Engineer: The target is an HMA domain-containing protein from Pseudomonadota.

Target sequence: MNISDVMIHINESLSEEARTSLENTLRKVEGVVSPKFNAGKEHLLVIAYDTETTSTAALLEQARAAGYTAQLVGM

Starting binder sequence: SSPESQERVRQAVLQLLYLVSKLEKKGKSEEEILNAIVAFVAKAFRKMSLKDQKEFVERAKNMMQDPELFEKAVEIAMKLLEREAKAAQ

The two are predicted to dock like this:
Amino acid sequence: MNISDVMIHINESLSEEARTSLENTLRKVEGVVSPKFNAGKEHLLVIAYDTETTSTAALLEQARAAGYTAQLVGM
Amino acid sequence: SSPESQERVRQAVLQLLYLVSKLEKKGKSEEEILNAIVAFVAKAFRKMSLKDQKEFVERAKNMMQDPELFEKAVEIAMKLLEREAKAAQ
Repeated sequence: MNISDVMIHINESLSEEARTSLENTLRKVEGVVSPKFNAGKEHLLVIAYDTETTSTAALLEQARAAGYTAQLVGM
Repeated sequence: SSPESQERVRQAVLQLLYLVSKLEKKGKSEEEILNAIVAFVAKAFRKMSLKDQKEFVERAKNMMQDPELFEKAVEIAMKLLEREAKAAQ
């Protein structure tokens, strides 16, 4: 099993609907195990993913492709 | 907690997330998923200090799609472990 996690900071203040929509989009990405915005921290998205299938760079680009200003952050 | 302990907790959480994801993709029922989480947590907790157990629960709850189901599973697992400890005495 080669599952890791990454935290992405999103600059924008997303509504609950927008956060759920991004989580659902990410859940469909091959290699993503669990995308979840931290409870009470609307700017912090945590993604568990398969390192053999996808990468932190690819996941960051998914957030940016959705129209958000996003950066990888330390966990 | 030590850096090694924190890494073990992190890895346990990721393993749980992977287990749940695979069961969901296989179309398992909520009851089947609940039982799998109970078994996982009970096994993991036998190897963890109380501090590590609390860190595991908090971290897993923040990453799970269904934190309420997870908390239910944790309660069941803890009751099972308490019964095991009494039976071993």

Analyst: Every structure and outcome here is a computed prediction, with no binding measurements behind it.

Engineer: Does changing the binder's leucine 14 to glutamate help or hurt?

Analyst: It hurts predicted binding badly. Leu14, on helix 1, rests against the target's Ile3, Ser4 and Asp5, whereas the variant has no reliable placement. Glutamate probably spoils a hydrophobic contact while bringing negative charge up to Asp5. Leucine stays.

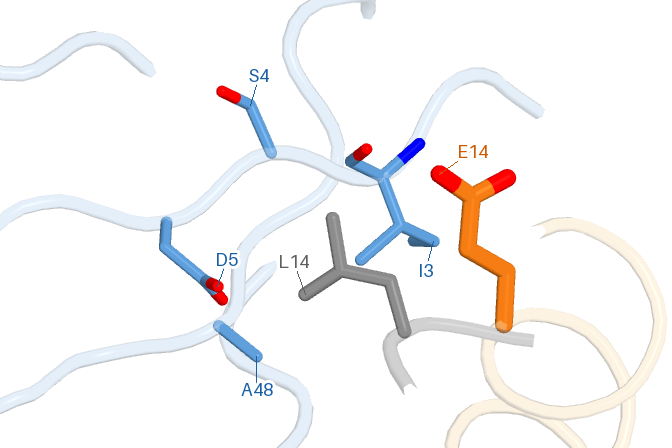
Leucine 14 to glutamate, with the old side chain gray, the new one orange, and target Ile3, Ser4, Asp5 and Ala48 blue. Throughout, dashed lines are the polar contacts of just the one model drawn; the discussion ignores those that don't recur across predictions.

Engineer: Could asparagine 62 to aspartate give the binder a tighter hold?

Analyst: No, the modelled hold stays similar. Asn62, on helix 3, only grazes the target's Lys36, Phe37 and Asn38, and aspartate still brushes Lys36 and Asn38. The contact seems too marginal for the charge to matter, and the mutation is dropped.

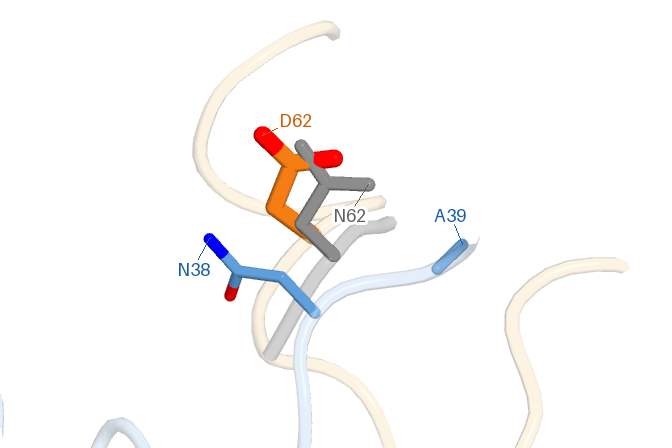
Asparagine 62 to aspartate, near target Asn38 and Ala39.

Engineer: What is the expected outcome of leucine 14 to tyrosine?

Analyst: Probably unchanged binding. Tyrosine keeps the packing against target Ile3 and Ser4 and hydrogen-bonds to Asp5. The binder's Met63 gains contact with target Asp5 and Ala48, but its Arg10 loses a salt bridge to Asp5. These shifts may cancel out. The baseline keeps leucine.

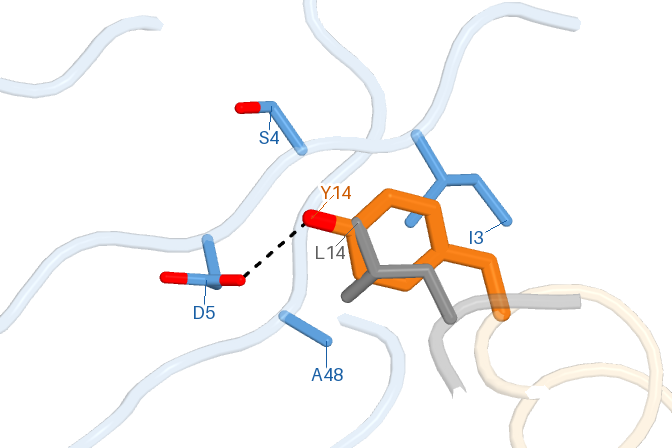
Leucine 14 to tyrosine, beside target Ile3, Ser4, Asp5 and Ala48.

Engineer: Can a variant with leucine 17 to phenylalanine, serine 21 to leucine and arginine 59 to glycine out-bind the baseline?

Analyst: No, it falls far short in the prediction, with no dependable binding position. On helix 1, Leu17 lies against target Ser34 and Ser21 skims target Val33, while Arg59 has no stable contact. Phenylalanine might crowd the interface, or glycine might weaken helix 3, but the effects cannot be separated. None is kept.

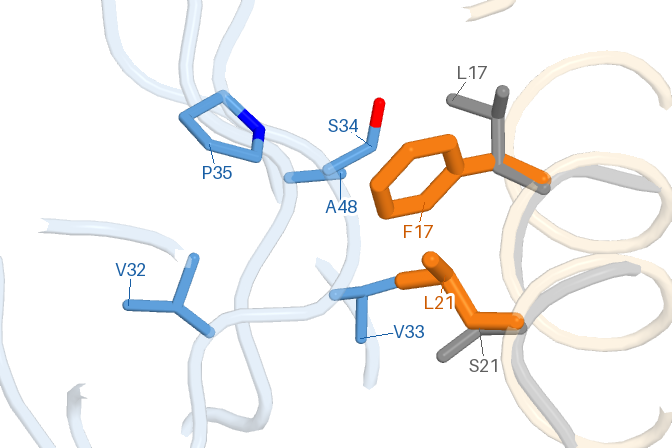
Leucine 17 to phenylalanine and serine 21 to leucine, overlaid on the earlier design's pose near target Val32, Val33, Ser34 and Pro35.

Engineer: Does methionine 78 to lysine help or hurt?

Analyst: Neither, by the prediction. This helix 4 position makes no lasting contact with the target as either residue, so the tie is unsurprising. Methionine stays.

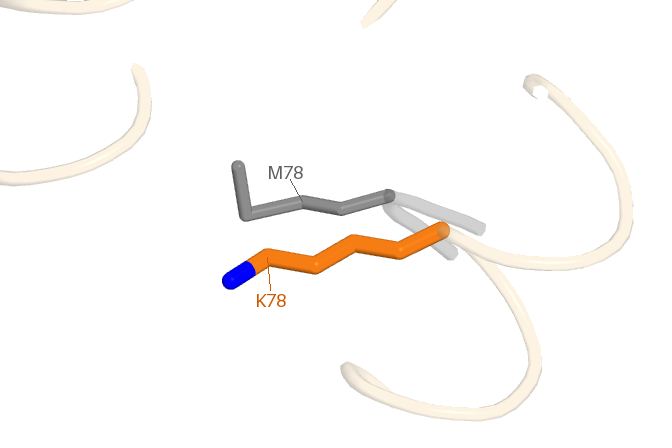
Methionine 78 to lysine, with no target residue close enough to draw.

Engineer: Could methionine 63 to arginine tighten the hold?

Analyst: Yes, the predicted hold is much tighter. Met63, on helix 3, leans on target Val46 and makes a backbone hydrogen bond to target Ser34. Arginine preserves the Val46 contact and adds a salt bridge to target Asp5, though the Ser34 bond is not seen in this model. Its long hydrocarbon stem likely stands in for methionine while its positive tip pairs with the acid. This becomes the baseline.

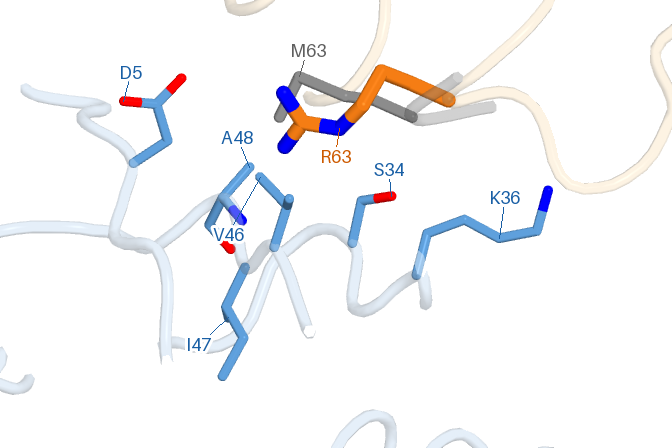
Methionine 63 to arginine, among target Asp5, Ser34, Lys36 and Val46.

Engineer: What should we expect from glutamate 30 to arginine?

Analyst: Probably unchanged binding. The charge reverses, but at a helix 2 site where neither side chain steadily engages the target. The baseline keeps Glu30.

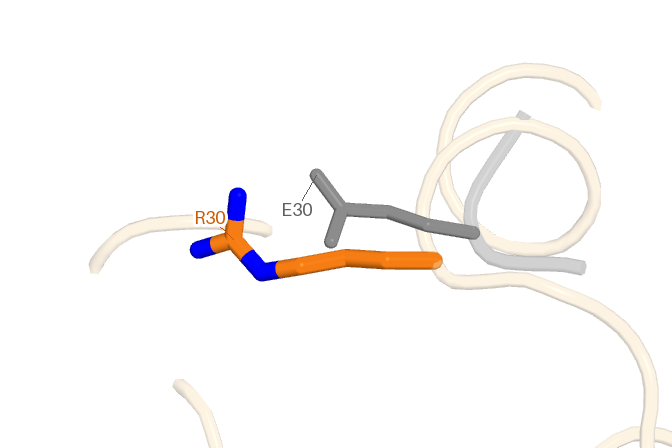
Glutamate 30 to arginine, with no target residue in drawing range.

Engineer: Can the serine 21 to tryptophan variant out-bind the baseline?

Analyst: Yes, it is predicted to. The small serine hardly reaches target Val33, whereas tryptophan settles against it, and the binder's Gln65 gains packing against target Arg27. The broad indole ring plausibly covers hydrophobic surface that serine leaves open. Trp21 joins Arg63 in the baseline.

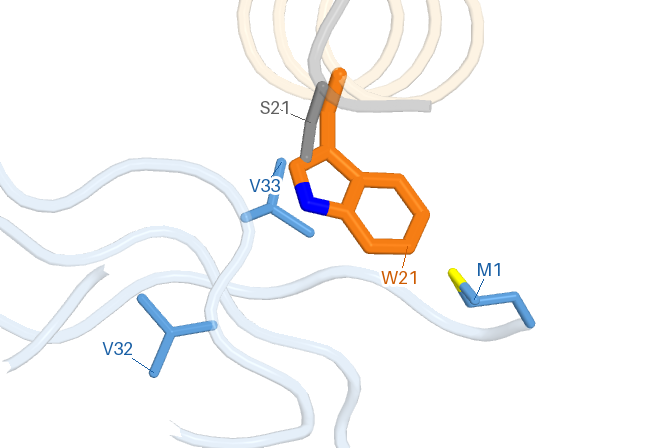
Serine 21 to tryptophan, beside target Met1, Val32 and Val33.

Engineer: Does methionine 64 to phenylalanine help or hurt?

Analyst: Neither, in the model. From this binder loop, both residues make only glancing contact with target Lys36, so the ring apparently finds little to grip. Met64 remains.

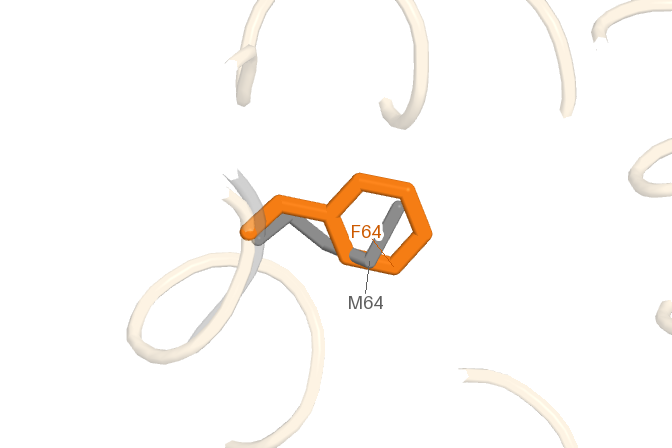
Methionine 64 to phenylalanine, with no target residue near enough to show.

Engineer: Could tyrosine 18 to methionine, glutamate 55 to leucine and arginine 83 to lysine together give a tighter hold?

Analyst: Yes, the computed hold is tighter. Tyr18, on helix 1, touches target Met1, Ile3 and Val33, and methionine retains Met1 and Ile3. Positions 55 and 83, on helices 3 and 4, have no steady target contact before or after. Flexible methionine may fit better near the binder's Trp21, but the contacts do not explain the gain, and no single mutation can take credit. All three enter the baseline.

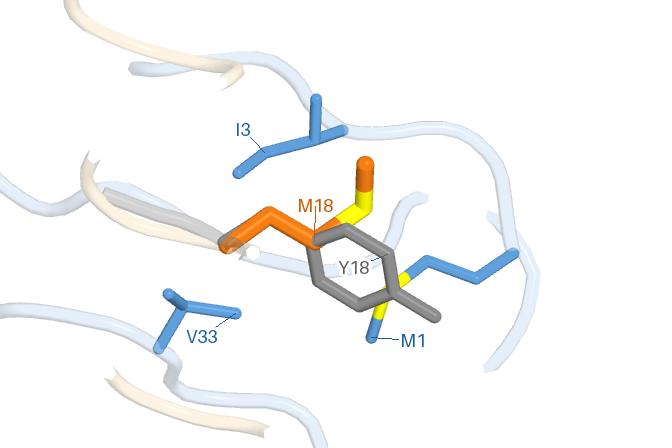
Tyrosine 18 to methionine, with target Met1, Ile3 and Val33.

Engineer: What is the expected outcome of proline 67 to glycine?

Analyst: Binding is probably unchanged. Glycine allows the backbone more freedom than proline, but neither holds a contact with the target from this spot on helix 4. Proline is retained.

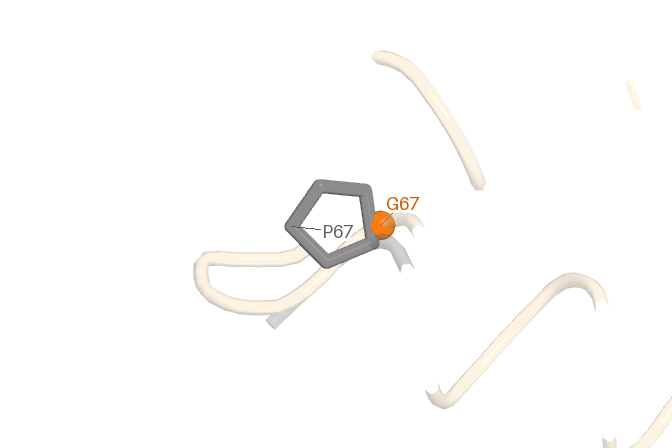
Proline 67 to glycine, with no target residue close enough to appear.

Engineer: Can the arginine 63 to tyrosine variant out-bind the baseline?

Analyst: No, its predicted binding falls far short. In the current baseline, Arg63 has a salt bridge to target Asp5, packing against Val46 and a backbone hydrogen bond to Ser34. Tyrosine keeps the last two, but meets Asp5 with a hydrogen bond and packing instead. The binder's Trp21 also loses a hydrogen bond to the backbone of target Val32.

New backbone hydrogen bonds from binder Lys61 and Met64 to target Lys36, and a hydrogen bond from binder Gln65 to target Ser34, do not compensate. Since neutral methionine also trails arginine, the positive charge seems to matter. Arg63 stays.

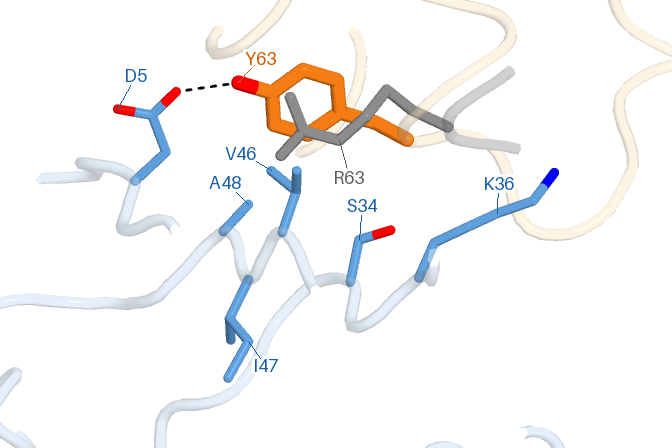
Arginine 63 to tyrosine, among target Asp5, Ser34, Lys36 and Val46.

Engineer: Does combining leucine 14 to proline, methionine 18 to isoleucine and arginine 63 to glutamate help or hurt?

Analyst: It hurts severely in the prediction, leaving no trustworthy bound arrangement. Proline could disrupt helix 1 where Leu14 and Met18 cover target Ile3, and glutamate would likely repel target Asp5, which Arg63 attracts. Each mutation's share, including isoleucine's, is unknown. The baseline stands.

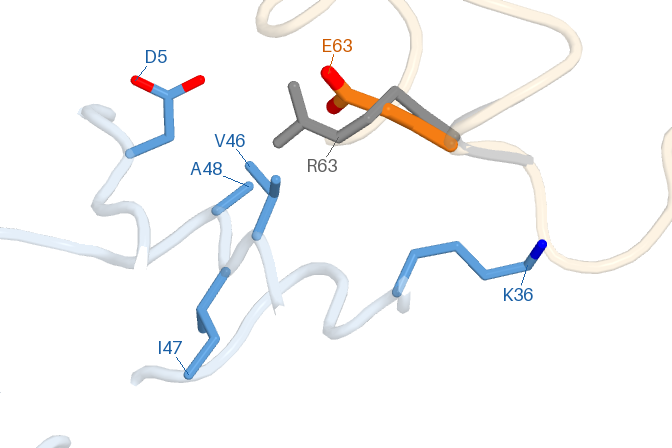
Arginine 63 to glutamate, overlaid on the earlier design's pose near target Asp5, Lys36 and Val46.

Engineer: Could arginine 10 to lysine, tryptophan 21 to phenylalanine and glutamine 65 to tryptophan tighten the hold?

Analyst: No, the modelled hold is much looser. On helix 1, Lys10 touches target Asp5 without Arg10's salt bridge. Phe21 covers target Met1 and Val33 as tryptophan does, but lacks the ring NH that bonds to the target's Val32 backbone. In the loop, Trp65 still lies against target Arg27 but loses glutamine's hydrogen bond. Packing survives throughout, which suggests that the polar links matter collectively. The variant is set aside.

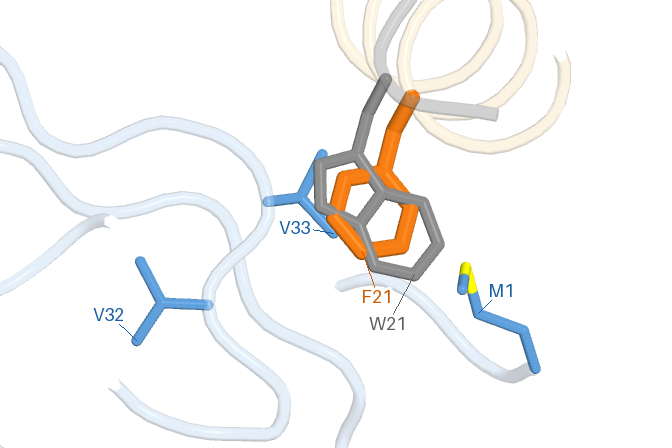
Tryptophan 21 to phenylalanine, beside target Met1, Val32 and Val33.

Engineer: What is the expected effect of lysine 54 to glutamate?

Analyst: Probably no change in binding. Although this position shares helix 3 with Arg63, neither residue has a consistent partner on the target. Lys54 stays.

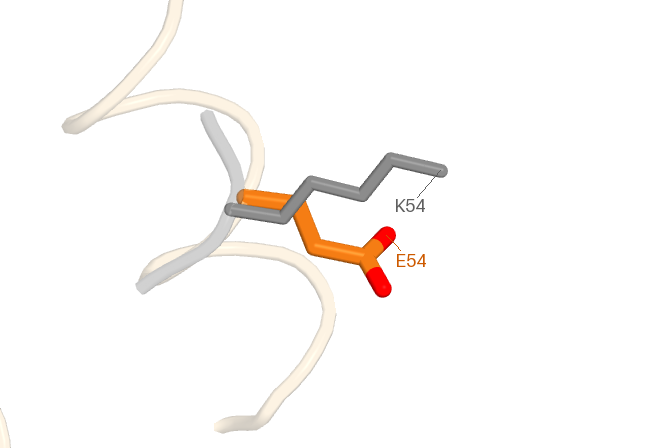
Lysine 54 to glutamate, with no target residue near enough to draw.

Engineer: Can a variant with leucine 14 to methionine, methionine 18 to phenylalanine and glutamine 65 to arginine out-bind the baseline?

Analyst: No, it is predicted to fall far short. Met14 keeps leucine's contacts and adds target Ala48, but Phe18 loses target Ile3, retaining only Met1. Arg65 still touches target Arg27, yet trades a hydrogen bond for a close approach of like charges. The binder's Arg10 also loses its salt bridge to target Asp5. Repulsion and lost contacts may both contribute, and none of the mutations is kept.

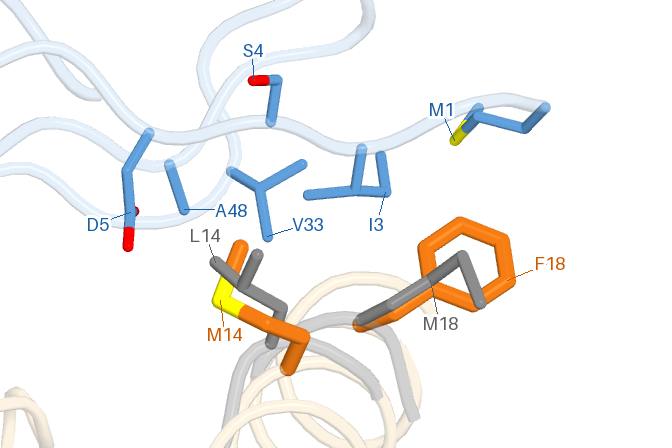
Leucine 14 to methionine and methionine 18 to phenylalanine, with target Met1, Ile3, Asp5 and Ala48.

Engineer: Do arginine 10 to histidine, leucine 14 to asparagine and asparagine 62 to leucine help or hurt together?

Analyst: They hurt predicted binding greatly, and the binder cannot be placed with confidence. Histidine, mostly neutral, is likely a poor substitute in Arg10's salt bridge to target Asp5, and asparagine puts a polar group where Leu14 meets target Ile3. Asn62 only brushes target Lys36 and Ala39, so it may matter less, though this variant cannot show that. The baseline is unchanged.

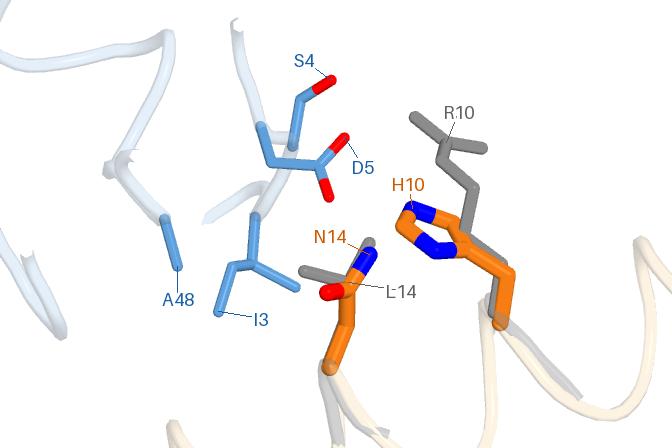
Leucine 14 to asparagine and arginine 10 to histidine, overlaid on the earlier design's pose near target Ile3, Ser4 and Asp5.

Engineer: Which design comes out best overall?

Analyst: The one carrying methionine 63 to arginine, serine 21 to tryptophan, tyrosine 18 to methionine, glutamate 55 to leucine and arginine 83 to lysine. It is predicted to bind far better than the start, with a confidently modelled interface.

Final binder sequence: SSPESQERVRQAVLQLLMLVWKLEKKGKSEEEILNAIVAFVAKAFRKMSLKDQKLFVERAKNRMQDPELFEKAVEIAMKLLEKEAKAAQ

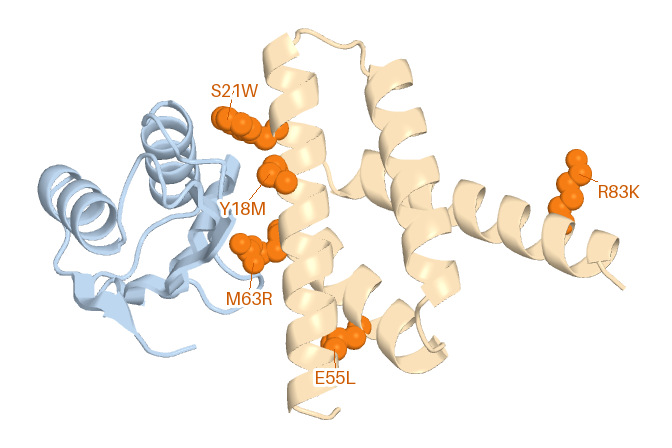
The whole final complex, with the target pale blue, the binder pale orange and side chains that differ from the start as orange spheres.

Engineer: What does this target want from a binder?

Analyst: The predictions favor positive charge at target Asp5, supplied by binder Arg10 and Arg63. The evidence is clearest for Arg63, which also lies against target Val46.

They also favor a hydrophobic face on helix 1, with Leu14 against target Ile3 through Asp5, Leu17 against target Ser34, and Met18 against target Met1 and Ile3. Tyrosine is tolerated at position 14. Position 21 suits tryptophan, which covers the target's Met1 and Val33 while donating a hydrogen bond to its Val32 backbone. Binder Gln65 offers target Arg27 a neutral hydrogen-bonding partner, though it is never mutated alone.

The clearest things to avoid are glutamate at position 14 and losing the positive charge at 63. Combined variants also caution against proline within helix 1, positive charge beside target Arg27, and trading polar links for packing alone. Single mutations at the rim or away from the interface leave predicted binding about the same.